Substitutions in a minibinder against a Deinococcus DUF3471 protein

The target is a DUF3471 domain-containing protein from Deinococcus.

Target sequence: MPLHPIQNITKHLLLLAALTGGAAGAIQEVLTAPEIAQANQDGSAMVTPSSAYLWGSYLLVSNSTGIKLAPNAPEVDGIAMGTPFERLRYEAYLSQYEGNPLDTARATAFARTLDHKLSFIVYTHSLKSVAEETEQWQQAYEKNPGARKSTRTASYLDVFKPATLTVNGRTLQASPQVDGPYQDQFNLANGDFDFRYLGVITYTFDLKSFPNARNVTLSFKDSAGRKYTQKIDLSQYH

Starting minibinder sequence: MERRTRTIRVRFRGEVFPVEVEEYLDPSGEWLSSAILPVDPDETLRLLYPPSSDSWAWRLSPFEWRPIEVV

The predicted pose of the binder on its target:
């Protein structure tokens, strides 16, 4: 056995590292078939009678408790990091919750849309009522008589600017992908309510040229100019 | 404030739910609403109304929501 015990020890150490999901210095940018199955199983298993999605460390910022607003509640309710694994796990959870669980083919097709992409999903609500926001945009339009109706700002979501991601000393940019506006009723701290726009901003970065990226820094501003900066060690994520 | 009631039909978990939506005419000229979908005795979802489209969304929490089929 001489060198075989040493060789076996090395194989067991490599297997343990793989089993713990601790890939050296990087997220999995392209999911393998076993990883697709694992993300699908993990997400689907979170659906229970009293469940909520278990974000864990993937929820980088959490500022909201629902429709009840604290005084000075920030526009950004939360920021989630969407690695390919996390995004598939989340899709599996939502699909299971909707009673339409992902089969292998659908999970695989979804996973292929995520190759080499790192996303940040920003959940937001407007700091203004629909009435206040609508009045603001109408006034801006009246001050710019050359603006066409098809290019008018429809909501605060249209004001979001590109985000940056610093990777290995280089700066990447991503334009906001807007899902919304939606609107809902919000309960205010004073006991009143109003209706506000809400939506989701997704920033997606292509990491194909950055294999084994580890330390990254996300930066963006909300529509009111408040800056968000998140320093992330990707080696701690799947 | 002017009010109206309408019924939408949504598909969720393979079932169709009639939902009464109470809408309020905002000074902006838009109809605004809030609605819920009671999927079980102990579980309700918020329904998020889009002001300029037919696409509603279901919302379980601030971080768990997406479009719902209107039938």

Every structure and change in binding described here is a computer prediction, and none has been measured.

The first round changes the binder's arginine 66 to histidine. The arginine, on strand 6, forms salt bridges with the target's Glu91 and Glu98, hydrogen bonds to Ser95 and rests against Leu94. How does the variant compare with the starting design? It is predicted to bind worse, so the starting design remains the template for further substitutions. Histidine still touches Leu94 and hydrogen bonds to Glu98, but the salt bridges are gone. A shorter, mostly neutral side chain probably suits this acidic patch less well.

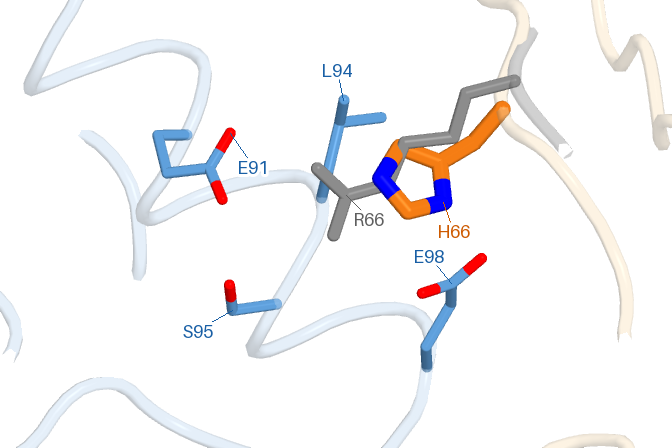
Arginine 66 (gray) to histidine (orange), with the target's Glu91, Leu94, Ser95 and Glu98 in blue. Here and below, any dashes link polar atoms that lie close in one sampled model; the text follows the consensus of the predictions, so the two can differ.

Next comes phenylalanine 63 to valine, in a binder loop. The phenylalanine nestles among the target's Trp55, Leu59, Ser62, Asp77, Gly78 and Tyr123, and its backbone hydrogen bonds to Tyr90. Is the valine variant predicted to be the better binder? No, it is predicted to be far worse. Valine touches Leu59 and Tyr123 and bonds to Trp55 through its backbone, and the binder shifts position. Its side chain likely gives up much of the ring's contact while offering nothing in exchange.

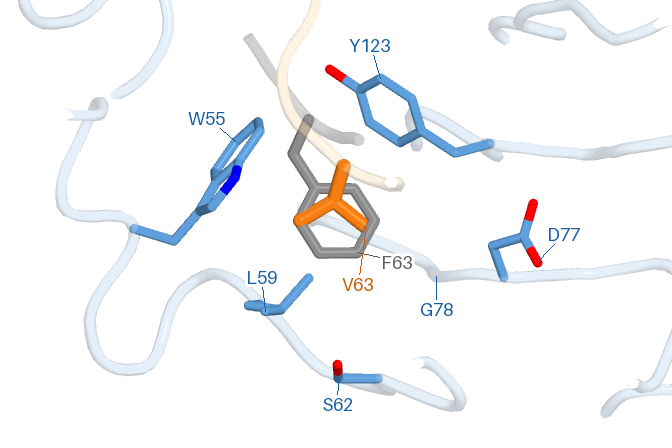
Phenylalanine 63 to valine, with the target's Trp55, Leu59, Asp77 and Tyr123.

The binder's Glu64, on strand 6, lies against the target's Ala52, Tyr53 and Tyr93, hydrogen bonding to Tyr93 and the Tyr53 backbone. Is glutamate 64 to proline an upgrade over the template? No, it is a predicted downgrade. Proline touches only the target's Tyr90, and the binder's neighboring Phe63 loses touch with Trp55. The missing hydrogen bonds are a likely cause, and proline's rigid ring may also disturb the adjoining loop.

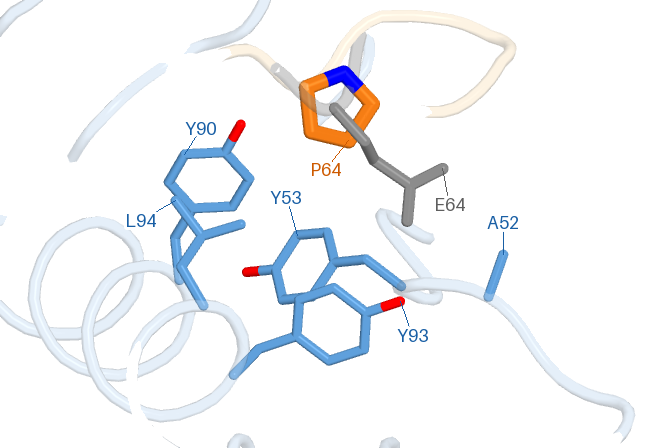
Glutamate 64 to proline, with the target's Ala52, Tyr53, Tyr90 and Tyr93.

On strand 5, the binder's Trp58 leans on the target's helical residues Leu94, Tyr97 and Glu98, and hydrogen bonds to that glutamate. Should we expect tryptophan 58 to arginine to boost binding? No, expect a steep decline. The variant cannot be placed reliably on the target, so there are no new contacts to read. A positive charge near Glu98 looks attractive, but it probably cannot replace the broad ring covering Leu94 and Tyr97.

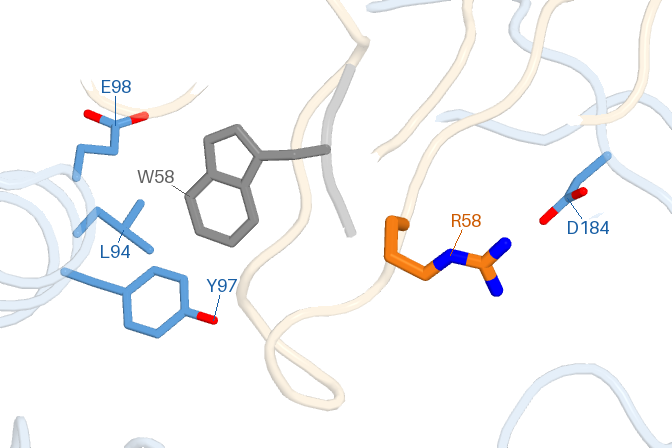
Tryptophan 58 to arginine, laid onto the template's pose, with the target's Leu94, Tyr97 and Glu98.

The binder's Ser33, on strand 3, hydrogen bonds through its backbone to the target's Gln183. Does serine 33 to lysine make a stronger or weaker binder? Stronger, by prediction, and this variant becomes the template. Lysine makes only the same backbone bond. Elsewhere, the binder's Ser34 gains contact with the target's Phe195 and its Ser52 engages Arg152 and Thr153, while its Glu30 loses a hydrogen bond to Tyr197. The benefit may therefore be indirect.

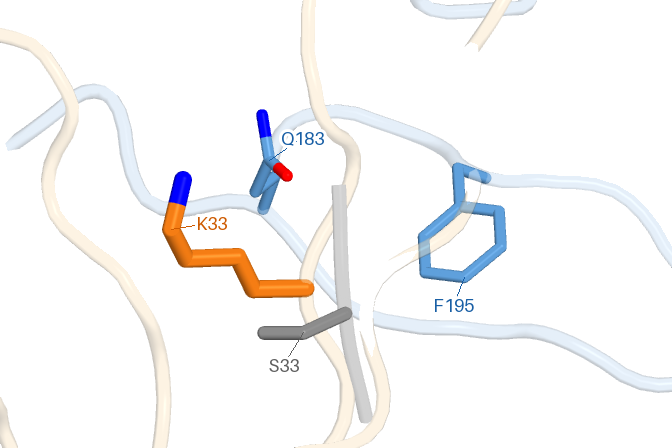
Serine 33 to lysine, with the target's Gln183 and Phe195.

In the new template, the binder's Phe63 keeps its earlier partners, also touches the target's Ser64 and adds a backbone hydrogen bond to Tyr123. Where does phenylalanine 63 to glycine belong: stronger binder, weaker binder or no change? It is computed to be a much weaker binder. Glycine only grazes the target's Tyr90, Tyr123 and Val200, and the binder's Ser52 loses its new contacts. Removing the side chain probably leaves the pocket empty and loosens the loop.

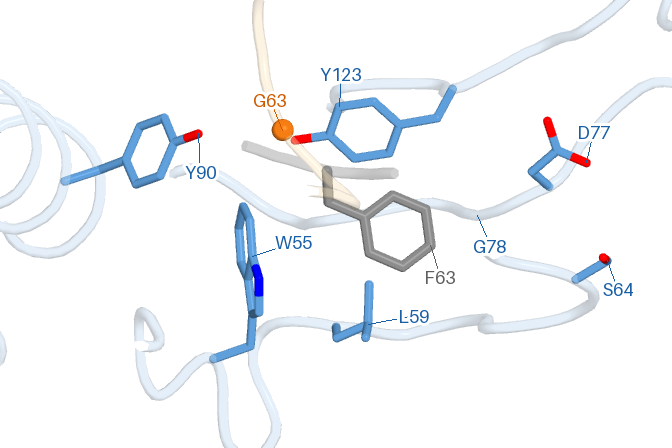
Phenylalanine 63 to glycine, with the target's Trp55, Leu59, Tyr90 and Tyr123.

The binder's loop residue Ser52 touches the target's Arg152 and hydrogen bonds to both the backbone and side chain of Thr153. After serine 52 to histidine, how does binding compare with the template? It is predicted to be comparable, and serine stays. Histidine merely brushes the target's Thr151 and Thr153, which suggests that the serine's bonds contribute little by themselves.

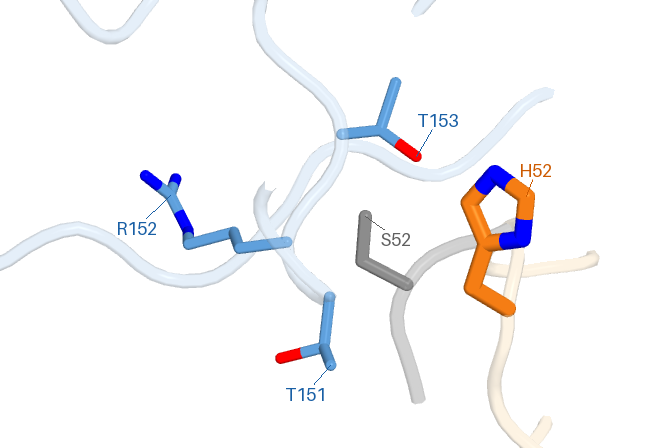
Serine 52 to histidine, with the target's Thr151, Arg152 and Thr153.

On strand 4, the binder's Leu48 fits against the target's Tyr182, Asp184 and Leu198. Is leucine 48 to phenylalanine predicted to give the better binder? No, the prediction is far worse. Phenylalanine retains only Tyr182, the binder moves, and its Lys33 and Tyr49 lose their backbone hydrogen bonds to the target's Gln183. The ring seems too bulky for this spot and may pry the paired strands apart.

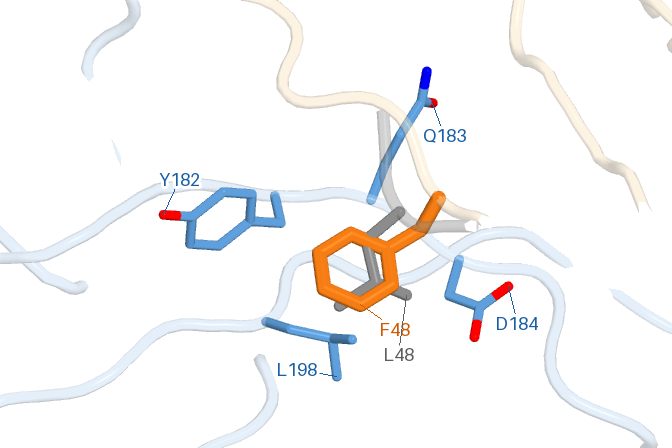
Leucine 48 to phenylalanine, with the target's Tyr182, Gln183, Asp184 and Leu198.

This round changes the binder's arginine 66 to tyrosine, replacing the residue that pairs with the target's Glu91 and Glu98 and contacts Leu94 and Ser95. Is it an upgrade? No, it is a large predicted downgrade. No dependable arrangement of the complex emerges, so the reason is uncertain. Tyrosine lacks the positive charge, and its stiff ring may fit poorly along the helix.

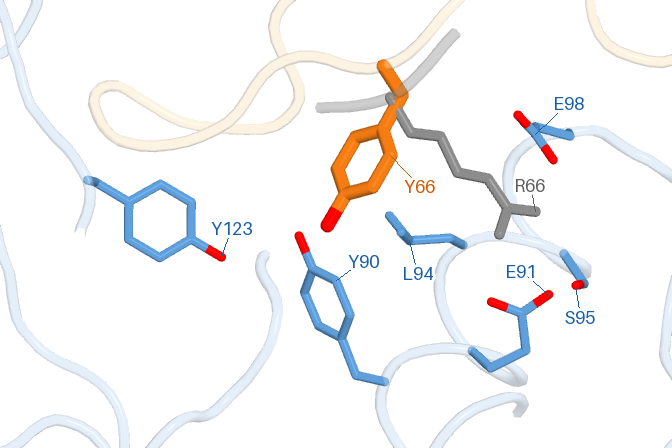
Arginine 66 to tyrosine, laid onto the template's pose, with the target's Glu91, Leu94, Ser95 and Glu98.

The binder's Pro50, on strand 4, sits against the target's Tyr182. Should we expect a boost from proline 50 to asparagine? Yes, a boost is predicted, and Asn50 joins Lys33 in the template. Asparagine touches the same tyrosine. The binder's Arg66 settles against the target's Glu98, while its Phe63 loses the backbone bond to Tyr123. These small changes do not clearly explain the gain, though the strand may sit more comfortably without proline's constraint.

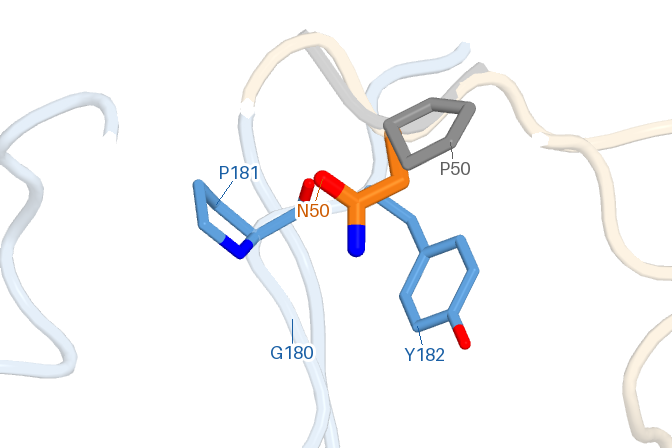
Proline 50 to asparagine, with the target's Gly180, Pro181 and Tyr182.

The binder's Ser52 still touches the target's Arg152 and hydrogen bonds to Thr153. Is the serine 52 to asparagine variant stronger or weaker than the template? Neither: it is modeled as about on par, and is not kept. Asparagine preserves those interactions and adds some packing against Thr153, so one small polar residue apparently stands in for another.

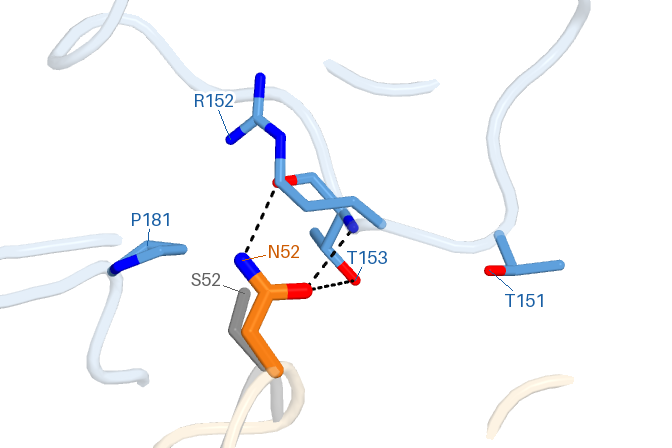
Serine 52 to asparagine, with the target's Thr151, Arg152, Thr153 and Pro181.

The binder's Phe63 now contacts the target's Trp55, Leu59, Asp77, Gly78 and Tyr123, with its backbone bonded to Tyr90. Does phenylalanine 63 to threonine count as stronger, weaker or no change? The prediction is essentially no change, and phenylalanine stays. Threonine touches Trp55 and Tyr123, keeps the Tyr90 bond and makes a side-chain hydrogen bond to Trp55. Its hydroxyl may repay the lost packing as valine and glycine cannot, although those were tried on earlier templates.

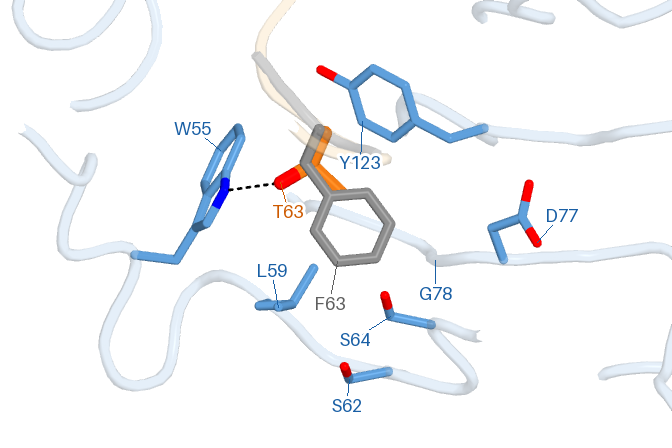
Phenylalanine 63 to threonine, with the target's Trp55, Leu59, Asp77 and Tyr123.

The binder's Pro67, on strand 6, has only glancing contact with the target's Glu98. How does binding compare after proline 67 to phenylalanine? It is computed to be about the same, so the template stands. The ring likewise only skims Glu98, and the binder's Ser34 loses a hydrogen bond to the target's Gln185. Position 67 is probably too peripheral for extra bulk to help.

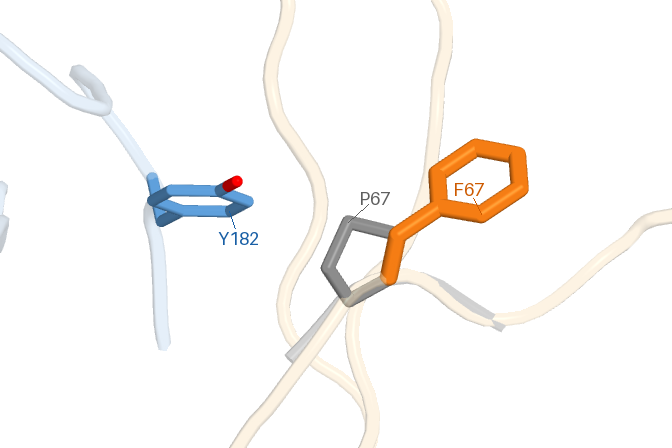
Proline 67 to phenylalanine, with the target's Tyr182.

On strand 4, the binder's Glu43 touches and hydrogen bonds to the target's Tyr97. Is glutamate 43 to proline predicted to bind better? No, it is predicted to be comparable, and is set aside. Proline makes no lasting target contact, while the binder's Arg13 gains a backbone hydrogen bond with the target's Glu98. The glutamate may be dispensable because other binder residues also surround Tyr97.

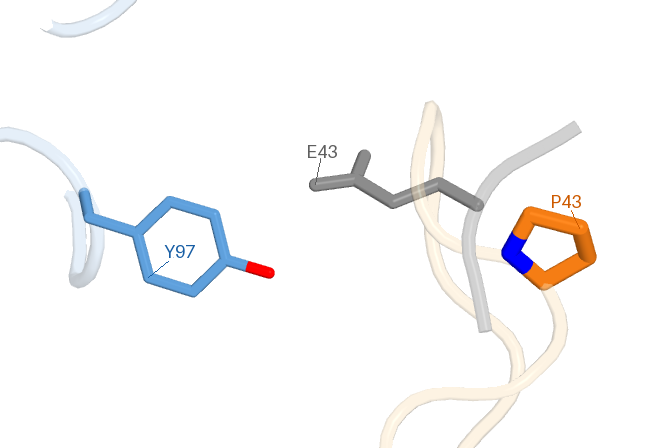
Glutamate 43 to proline, with the target's Tyr97.

The binder's loop residue Pro62 rests on the target's Ser64. Is proline 62 to valine an upgrade? No, it is a predicted sideways move, and proline stays. Valine keeps Ser64 and also reaches the target's Asp77, but a nonpolar side chain probably gains little from meeting a charged one.

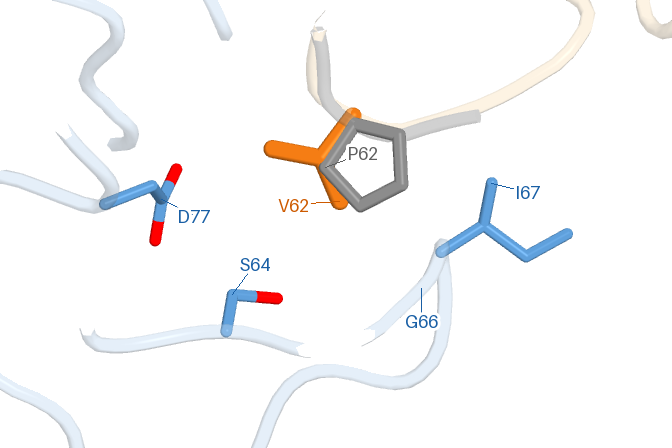
Proline 62 to valine, with the target's Ser64, Gly66, Ile67 and Asp77.

On strand 6, the binder's Trp65 lies across the target's Tyr123, Tyr182, Gly199 and Val200. Should we expect tryptophan 65 to isoleucine to boost binding? No, expect little change, which leaves the template as it is. Isoleucine makes only faint contact with the target's Tyr90, Tyr182, Leu198 and Val200, while the binder's Phe63 regains its backbone bond to Tyr123. The large ring appears to matter less than its contacts suggest.

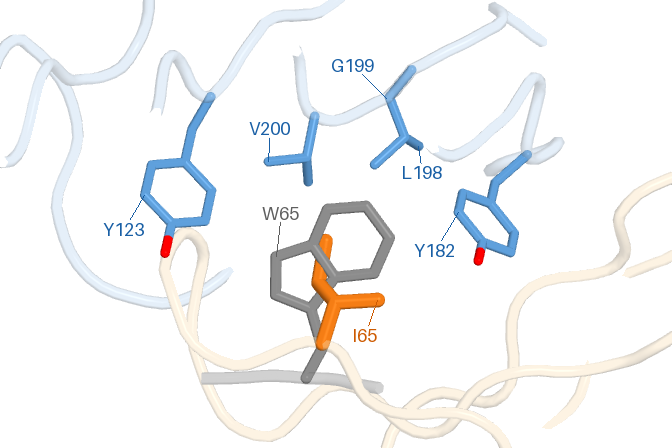
Tryptophan 65 to isoleucine, with the target's Tyr123, Tyr182, Leu198 and Val200.

Tryptophan 65 to phenylalanine replaces that same binder ring beside the target's Tyr123, Tyr182, Gly199 and Val200. Is this variant stronger or weaker? Neither, as its predicted binding is roughly level with the template, which keeps tryptophan. Phenylalanine holds on to Tyr182 and Val200. As with isoleucine, a smaller hydrophobic side chain seems sufficient.

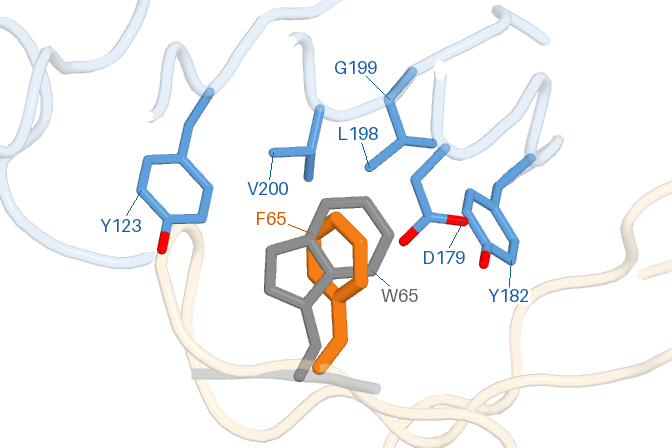
Tryptophan 65 to phenylalanine, with the target's Tyr123, Tyr182, Gly199 and Val200.

The binder's Arg66 still forms salt bridges with the target's Glu91 and Glu98, bonds to Ser95 and lies along Leu94 and Glu98. Which bin takes arginine 66 to isoleucine: stronger, weaker or no change? It is predicted to be weaker, and arginine stays. Isoleucine touches the target's Leu94, Tyr97 and Glu98 but makes no polar bonds, and the binder's Glu43, Leu45 and Trp58 lose packing on that helix. As with histidine and tyrosine, the missing charge is a likely cause.

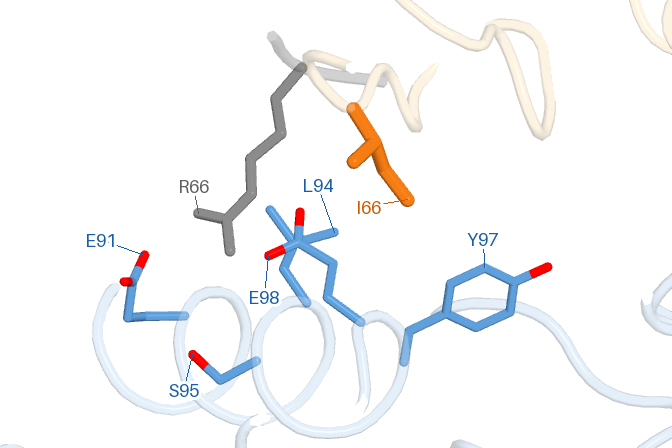
Arginine 66 to isoleucine, with the target's Glu91, Leu94, Ser95, Tyr97 and Glu98.

The best design carries serine 33 to lysine and proline 50 to asparagine. It is predicted to bind far better than the starting design, and its interface is modeled with confidence.

Final sequence: MERRTRTIRVRFRGEVFPVEVEEYLDPSGEWLKSAILPVDPDETLRLLYNPSSDSWAWRLSPFEWRPIEVV

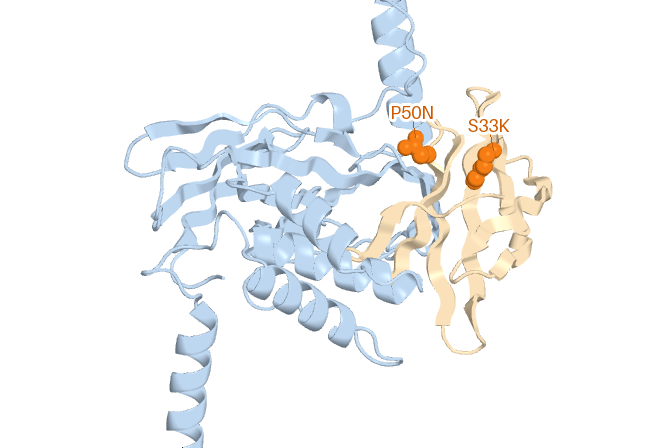
The whole final complex, with the target in pale blue, the binder in pale orange and its Lys33 and Asn50 side chains as orange spheres.

Along the target's helix from Glu91 to Glu98, the predictions favor a broad aromatic residue at binder position 58 and a long, positively charged one at 66. At the target's strand around Tyr182 and Gln183, they favor a leucine-sized hydrophobic residue at 48 and intact backbone hydrogen bonds from 33 and 49. Lysine at 33 and asparagine at 50 each improve predicted binding, possibly indirectly. Beside the target's Trp55 and Tyr123, binder position 63 does well with phenylalanine or a hydrogen-bonding threonine, and glutamate at 64 supplies bonds to the target's Tyr53 and Tyr93.

The predictions argue against removing the charge at binder position 66, and against arginine at 58, phenylalanine at 48, valine or glycine at 63 and proline at 64. Positions 43, 52, 62, 65 and 67 tolerate the substitutions tried, offering room for variation but no predicted gain.